Client: Which surface of the target, a bacterial cytoplasmic protein, does this nanobody cover?

Target: MNVGVARVSLRLPENMSLKGKRQVLKSITGRVRSRFDVAVAEVDDNDAWQLATIGVCTISNDKRHSNQVLSRVIDFIVNGHFDAEILDYNIEIIDV

Starting binder: EVQLVESGGGLVQAGGSLRLSCVASGITLSNSLNAWYRQPPGNERDWVATILRDLTMYADSVKGRFTVSRDNAKNTLYLQMNSLEPEDTATYYCWDSSADIWGQGTLVTVSS

A model of the two together, with the target as the first chain:
Amino acid sequence: MNVGVARVSLRLPENMSLKGKRQVLKSITGRVRSRFDVAVAEVDDNDAWQLATIGVCTISNDKRHSNQVLSRVIDFIVNGHFDAEILDYNIEIIDV
Amino acid sequence: EVQLVESGGGLVQAGGSLRLSCVASGITLSNSLNAWYRQPPGNERDWVATILRDLTMYADSVKGRFTVSRDNAKNTLYLQMNSLEPEDTATYYCWDSSADIWGQGTLVTVSS
Repeated sequence: MNVGVARVSLRLPENMSLKGKRQVLKSITGRVRSRFDVAVAEVDDNDAWQLATIGVCTISNDKRHSNQVLSRVIDFIVNGHFDAEILDYNIEIIDV
Repeated sequence: EVQLVESGGGLVQAGGSLRLSCVASGITLSNSLNAWYRQPPGNERDWVATILRDLTMYADSVKGRFTVSRDNAKNTLYLQMNSLEPEDTATYYCWDSSADIWGQGTLVTVSS
């Protein structure tokens, strides 16, 4: 059994408020949650209006499947026409 | 028809280098996340490297030795493998996340 964990760092270049940041992240996480069988949340509680980190995780018996699912989520976030630019991401598959 | 075709595999001695290619037809690689996976004999298919736009990621076991790249003009994904070890012996597959398709694989054998 494995836990797949992805961390996606985003820049929100057009955002001018903490409220606007929350709305963009709610849009991203809501659409990820509706399309993929994953848990997703903002995971870095910083006050920067133009920076955000999203955490995504899944549980599976198949490490390849976990990596593919997380990769598709990252692709969706980057190419899904959100007001966000990707800065970095990381995927880790953890045996449990 | 949408297709990924890997090539460049072969037999190499430990410490050697190989460059794998994955040519895409029917899709444009630059629009999606592309990855290399490998399946060692008798084992499951494991992730190796990923490229999305300018961002690359590597499995810890290959970091510093392997480099993933893409030539958008040739619609081709590459994996440069340096300092090869016997544990790198596997069939290597490329994957496109957007179309969710695999190539047929290319065999890499690293002898001691």

Consultant: It covers a helical face, from Arg64 to Asn79, and the neighbouring strand, Ile86 to Ile91. The binder's framework, CDR1 and CDR3 meet the helix, while CDR2 reaches across to the strand. Numbering runs sequentially along each chain, without an antibody scheme. All structures and outcomes here are computed predictions, unverified by experiment.

Client: Call the best design at each step the parent sequence. Would Ser98Ile strengthen its grip?

Consultant: No, the predicted grip weakens. In CDR3, Ser98 only grazes the target's Arg72 and Asp75, and the variant has no reliable pose. A greasy side chain may suit those charged neighbours poorly.

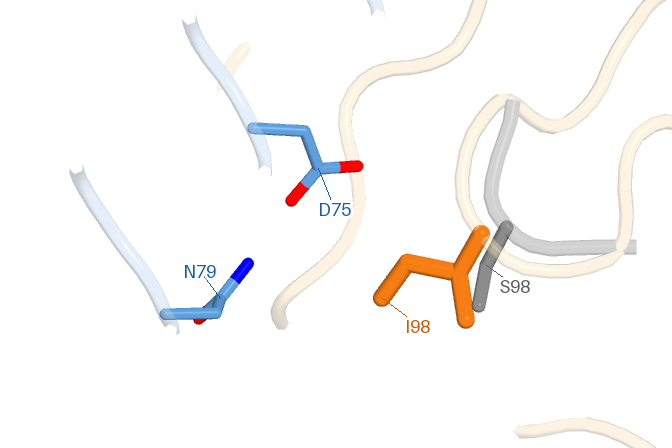
Ser98Ile near the target's Asp75 and Asn79, with the old side chain gray, the new one orange and target residues blue. Throughout, dashed lines are the polar contacts of just the one model drawn; some don't hold up in repeat predictions, and the text doesn't count them.

Client: I'm planning Ser32His, Thr50Trp and Met57Trp. What happens to binding?

Consultant: Predicted binding decreases sharply. Ser32 in CDR1 skims the target's helix; in CDR2, Thr50 brushes its Tyr89, and Met57 rests on Tyr89 and Asn90. Three larger rings could crowd the interface, but no dependable pose shows how.

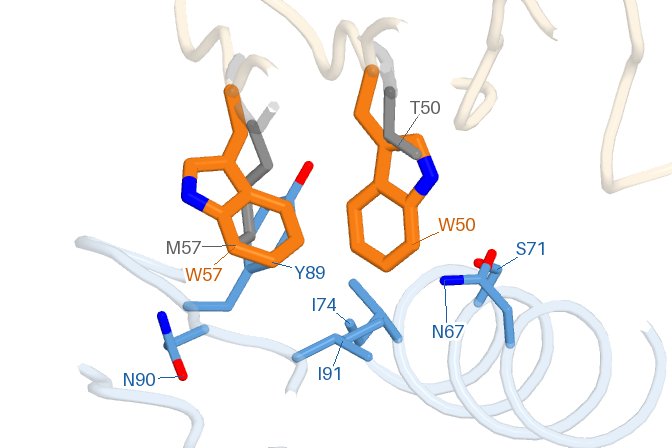
Met57Trp and Thr50Trp with the target's Tyr89, Asn90 and Ile91.

Client: Does Thr50Trp alone disrupt association?

Consultant: Yes, predicted association is severely disrupted, with no settled pose. This change is damaging by itself, suggesting too little room for tryptophan beside the target's Tyr89.

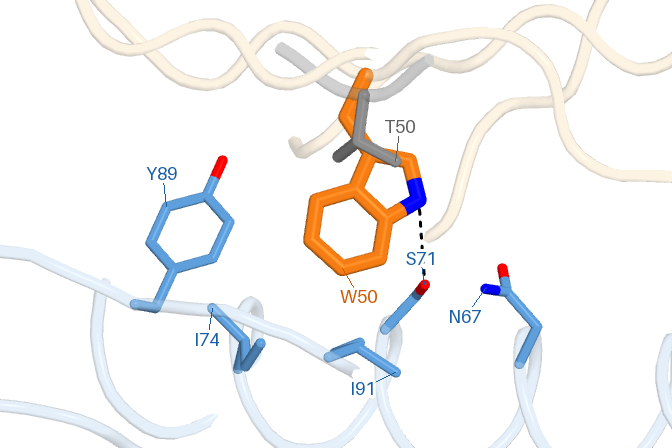
Thr50Trp with the target's Ser71, Ile74 and Tyr89.

Client: Is the Leu33Ala, Ser98Asn, Asp100His variant expected to keep, gain or lose binding?

Consultant: It is expected to lose heavily. Leu33 in CDR1 lies against the target's Ser71 and Asp75, while CDR3's Ser98 and Asp100 are marginal contacts. Alanine might leave a gap, but the placement is uncertain and the changes are inseparable.

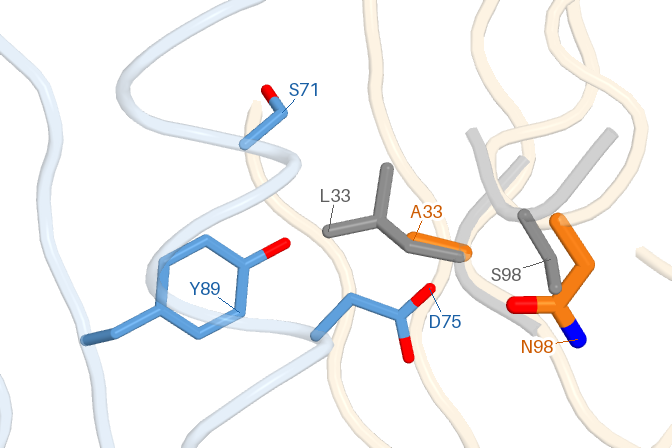
Leu33Ala and Ser98Asn laid onto the parent's pose, near the target's Ser71 and Asp75.

Client: Weaker or stronger: the binder with Leu33Tyr, Leu55Met and Asp100Gly?

Consultant: Much weaker, in the prediction, and without a trustworthy pose. This alters both Leu33 on the target's helix and CDR2's Leu55, which covers the target's Ile86 and Tyr89. Glycine may also loosen CDR3, so the cause stays open.

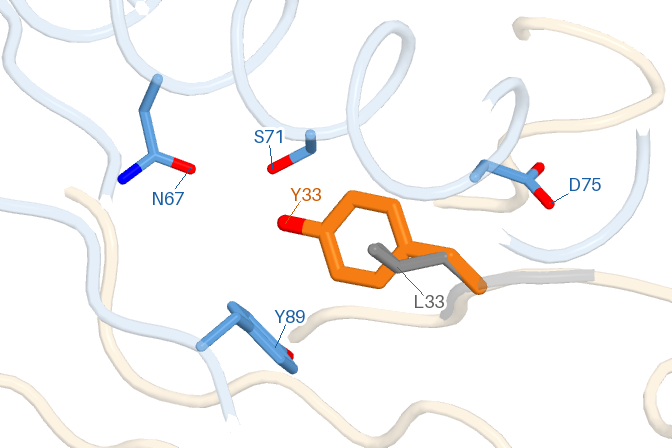
Leu33Tyr laid onto the parent's pose, near the target's Ser71, Asp75 and Tyr89.

Client: Would Ser30Ala strengthen the grip?

Consultant: No, predicted binding stays roughly where it was. Neither side chain at this CDR1 position makes lasting contact with the target. The parent sequence stands.

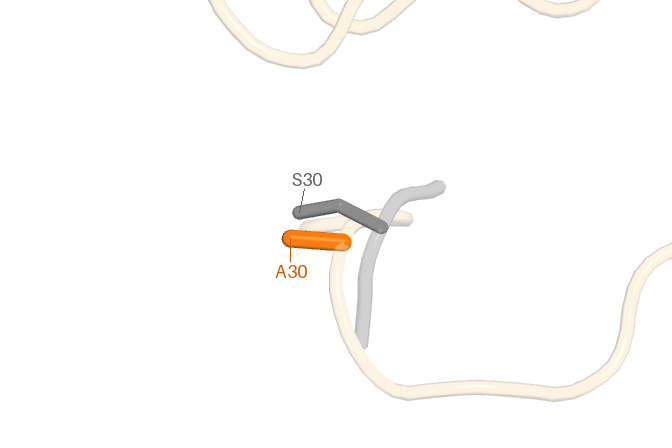
Ser30Ala, with no target residue close enough to draw.

Client: Suppose I introduce Leu55Lys, Met57Trp and Trp95His. What happens?

Consultant: Predicted binding falls steeply, and no clear pose emerges. Leu55 and Met57 cover the target's strand, while CDR3's Trp95 spans its Gln68, Ser71 and Arg72. Added charge, added bulk or the smaller ring could each spoil that packing.

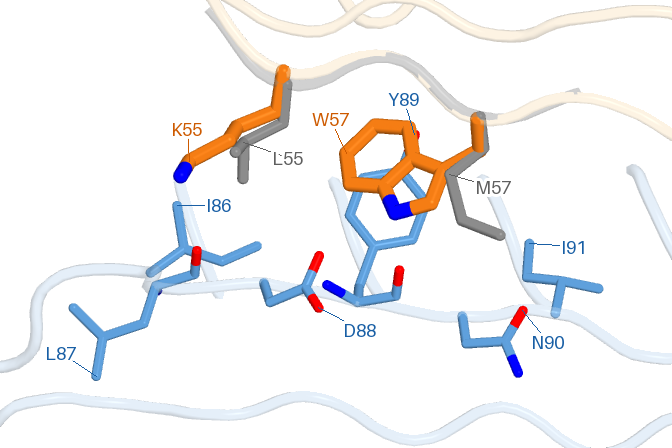
Met57Trp and Leu55Lys laid onto the parent's pose, along the target's Ile86 to Ile91.

Client: Do Arg53Tyr, Ser97Ile and Ser98Ile disrupt association?

Consultant: Yes, the modelled disruption is large. CDR2's Arg53 hydrogen-bonds to the target's Val78 backbone and Asn79, and CDR3's Ser97 to Arg72 and Asp75. The variant cannot be placed reliably. Ser98Ile already hurts alone, and the others' share is unknown.

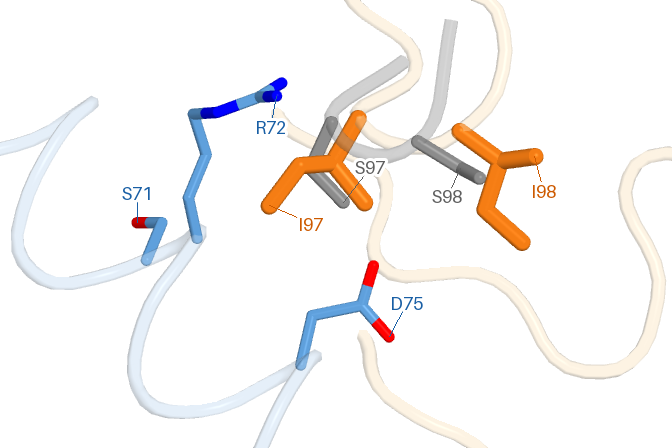
Ser97Ile and Ser98Ile laid onto the parent's pose, near the target's Arg72 and Asp75.

Client: Should Met57Gln keep, gain or lose binding?

Consultant: It is predicted to gain. Methionine simply packs on the target's Tyr89 and Asn90. Glutamine retains the Tyr89 packing and hydrogen-bonds to that residue's backbone and to Asn90, so an amide seems to suit the strand's polar groups. The binder's Leu33, Thr50 and Leu55 also gain packing. Gln57 joins the parent sequence.

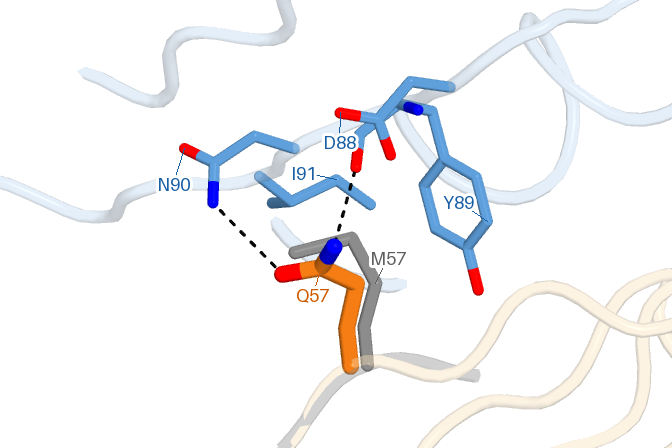
Met57Gln beside the target's Tyr89 and Asn90.

Client: Weaker or stronger with Leu55Val?

Consultant: Weaker, by prediction. Valine keeps the packing and backbone hydrogen bond with the target's Tyr89 but no longer reaches Ile86 or Asp88, and the binder's Gln57 loses its bond to Asn90. Leucine's extra length appears useful.

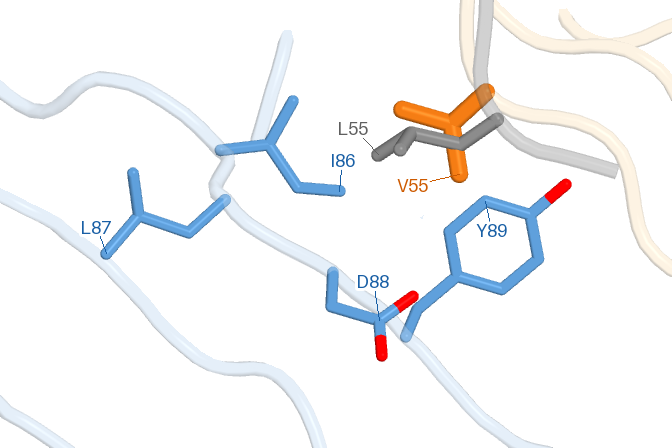
Leu55Val beside the target's Ile86, Asp88 and Tyr89.

Client: Would Leu52Ile tighten the grip?

Consultant: Yes, it strengthens predicted binding. This CDR2 residue sits against the target's Val78 and Tyr89, and isoleucine also reaches Asp75. Gln57 gains contacts with the strand, though Leu55, Ser97 and Ser98 give some up. Branching nearer the backbone may fit better between helix and strand. Ile52 is carried forward.

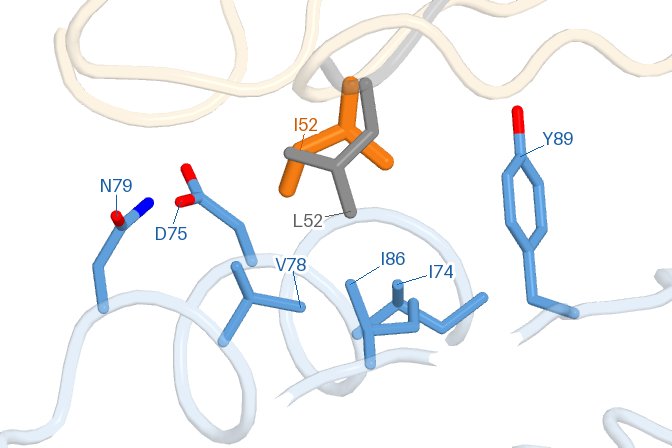
Leu52Ile among the target's Asp75, Val78 and Tyr89.

Client: I'm planning Leu33Phe. What happens to binding?

Consultant: Predicted binding decreases greatly. Phenylalanine keeps leucine's contacts with the target's Ser71, Ile74 and Asp75 and adds Tyr89. The binder's Thr50 gains a hydrogen bond to Tyr89, while Ile52 leaves Asp75. These contacts don't explain so large a loss.

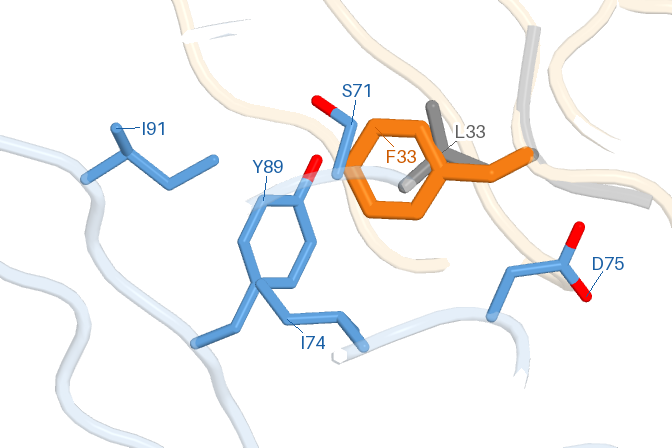
Leu33Phe among the target's Ser71, Ile74, Asp75 and Tyr89.

Client: Do Ser30Ala, Leu33Phe and Ser98Arg together disrupt association?

Consultant: Yes, predicted association suffers. Ala30 stays clear of the target, Phe33 again reaches its Tyr89, and Arg98 replaces serine's hydrogen bond to Asp75 with a salt bridge, plus a bond to Asn79. Gln57 trades bonds to the target's Tyr89 backbone and Asn90 for one to the Ile91 backbone, and framework Tyr37 loses its bond to Asn67. Those losses may outweigh the gains.

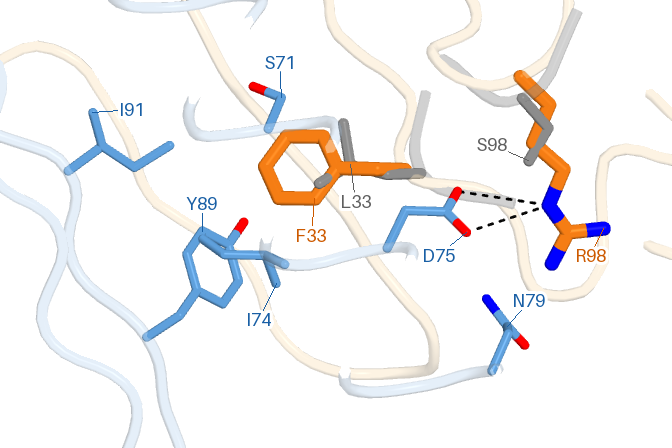
Leu33Phe and Ser98Arg with the target's Asp75, Asn79 and Tyr89.

Client: Is the Ser32Ala, Thr56Ser, Ser98Ile variant expected to keep, gain or lose binding?

Consultant: It is expected to lose a great deal, with no credible pose. Ser32 and CDR2's Thr56 hardly meet the target, but Ser98 now hydrogen-bonds to its Asp75, which isoleucine's side chain cannot do. That is a plausible contributor, though not isolated here.

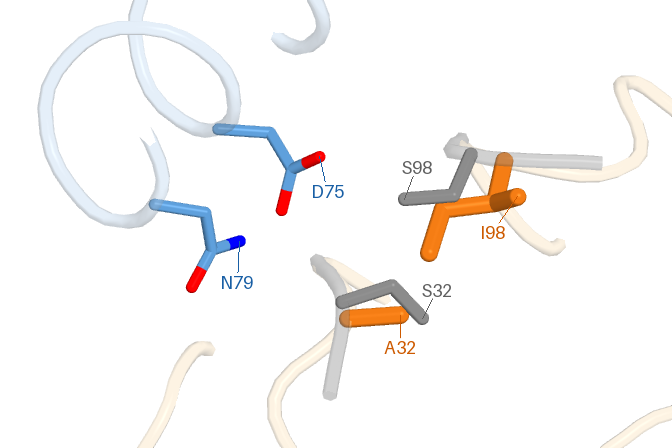
Ser98Ile and Ser32Ala near the target's Asp75 and Asn79.

Client: Weaker or stronger with Leu33Phe, Arg53Leu and Ser97Ala?

Consultant: Stronger, as modelled. Phe33 adds packing on the target's Tyr89 and a backbone hydrogen bond to Asp75. Leu53 gives up arginine's bond to Asn79 and only skims Val78 and Ile86. Ala97 packs on Arg72 and Asp75 where serine bonded to Asp75. Thr50 bonds to Tyr89, and Gln57 again shifts to the Ile91 backbone. Since Leu33Phe alone does badly, the smaller side chains may help accommodate the ring, but no single change earns the credit. All three enter the parent sequence.

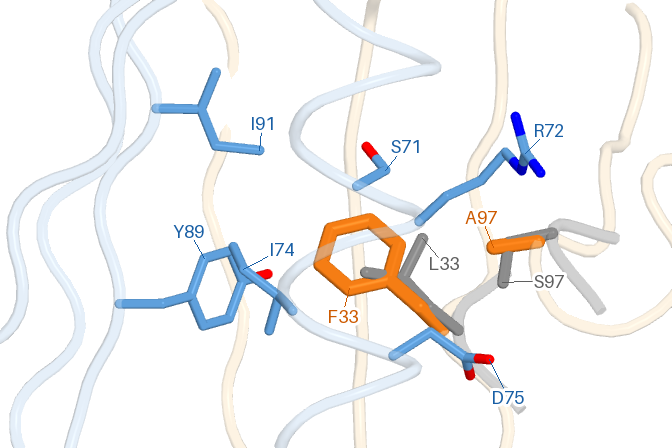
Leu33Phe and Ser97Ala with the target's Arg72, Asp75 and Tyr89.

Client: Would Asn31His, Phe33Leu and Leu53Val strengthen the grip?

Consultant: No, the predicted grip is far weaker. His31 in CDR1 keeps the backbone bond to the target's Asn79, and Val53 merely grazes Val78. Leu33 falls short of the target's Tyr89, and Thr50 loses its packing and hydrogen bonds there, despite a new salt bridge from the binder's Asp100 to Arg72. A loosened hold on Tyr89 may be responsible, though the changes act together.

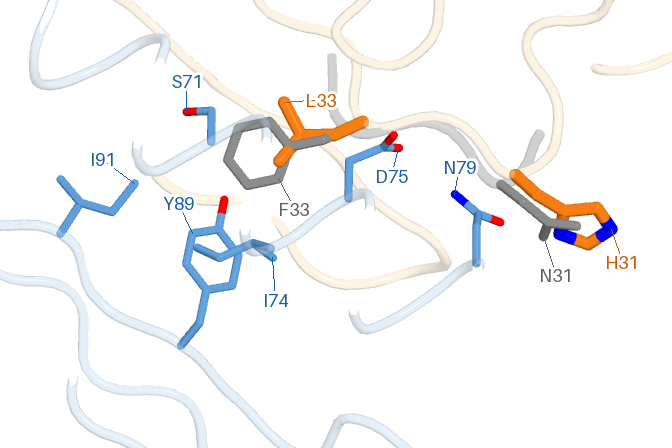
Phe33Leu and Asn31His with the target's Asp75, Asn79 and Tyr89.

Client: What happens to binding if I introduce just Ser98Arg?

Consultant: Predicted binding stays about the same. Arginine forms a salt bridge with the target's Asp75 and a hydrogen bond to Asn79, while the binder's Ala97 loses its Asp75 packing. Shedding water and immobilising a long side chain may cancel the benefit. Ser98 stays.

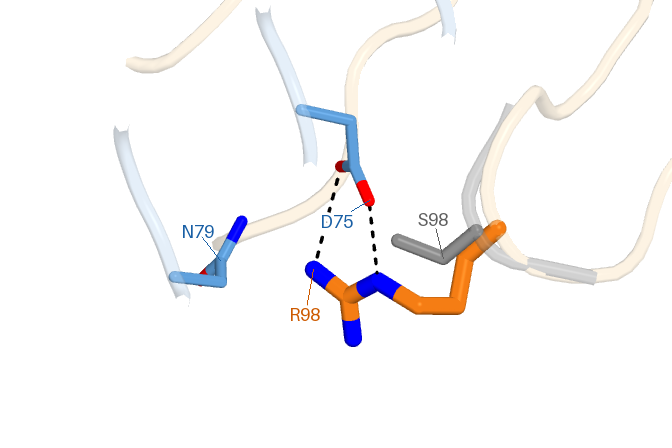
Ser98Arg beside the target's Asp75 and Asn79.

Client: Does Leu55Gln disrupt association?

Consultant: Yes, predicted association is strongly disrupted. Leucine packs along the target's Ile86, Leu87, Asp88 and Tyr89. Glutamine bonds to the Leu87 backbone but packs only on Tyr89, where Thr50 and Gln57 each lose contact of their own. As with valine, reduced coverage of the strand seems costly.

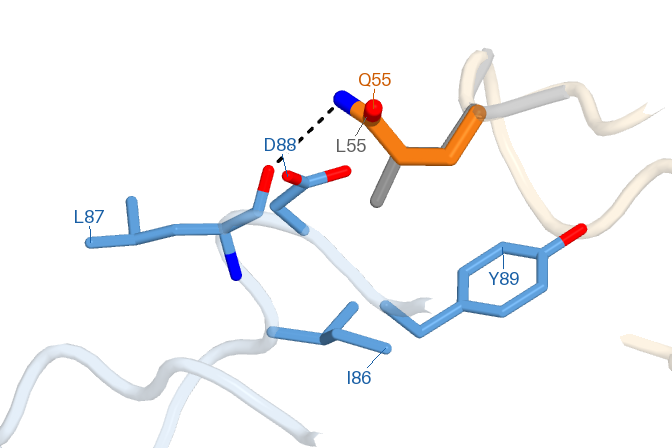
Leu55Gln along the target's Ile86 to Tyr89.

Client: Is Ser32Arg expected to keep, gain or lose binding?

Consultant: It is expected to keep it, more or less. Serine grazes the target's Asp75, and arginine only grazes Asp75 and Asn79, forming no salt bridge. Ala97 gains packing on the target's Ser71 without evident benefit, so Ser32 stays.

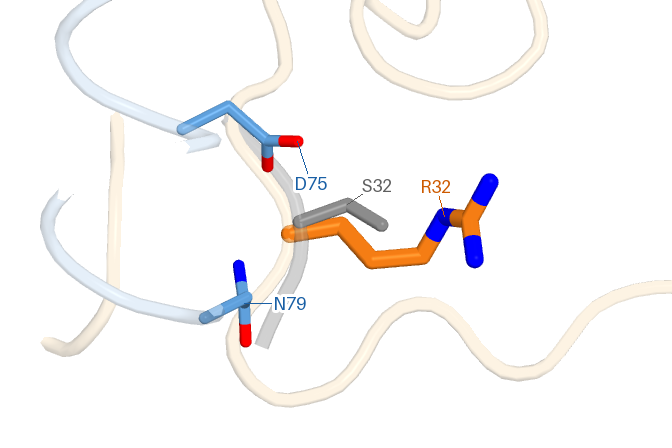
Ser32Arg near the target's Asp75 and Asn79.

Client: Which design comes out best?

Consultant: The one carrying Leu33Phe, Leu52Ile, Arg53Leu, Met57Gln and Ser97Ala. It has a confidently modelled interface and far better predicted binding than the start.

Final binder: EVQLVESGGGLVQAGGSLRLSCVASGITLSNSFNAWYRQPPGNERDWVATIILDLTQYADSVKGRFTVSRDNAKNTLYLQMNSLEPEDTATYYCWDASADIWGQGTLVTVSS

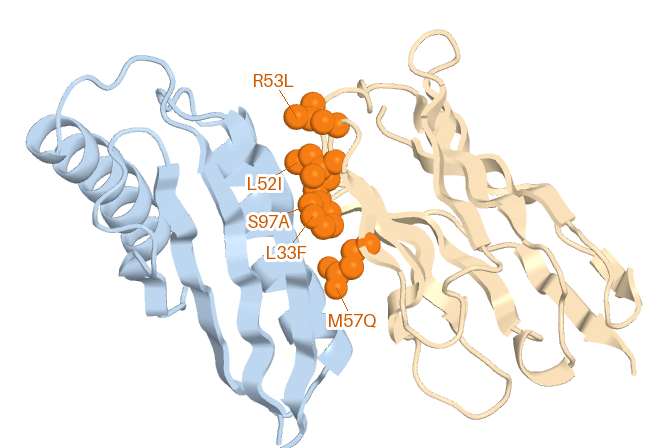
The whole final complex, with the target pale blue, the binder pale orange and side chains that differ from the start as orange spheres.

Client: What does this target want from a binder?

Consultant: The predictions favor a close fit around the target's Tyr89, supplied by the binder's Phe33, Thr50, Ile52, Leu55 and Gln57. They favor a small side chain at 50, a branched hydrophobe at 52, leucine's reach at 55 and an amide that can bond to the strand at 57. Phenylalanine at 33 is favored only in the company of Leu53 and Ala97.

On the target's helix, the binder's Ala97 and Ser98 meet Asp75, and Trp95 covers Gln68, Ser71 and Arg72. Framework Tyr37, Trp47 and Trp102 cover the region around the target's Arg64 and Asn67, though they are never varied.

The predictions argue against tryptophan at binder position 50, valine or glutamine at 55, and isoleucine at 98. Alanine at 30 and arginine at 32 or 98 offer no clear predicted gain, even where a salt bridge forms.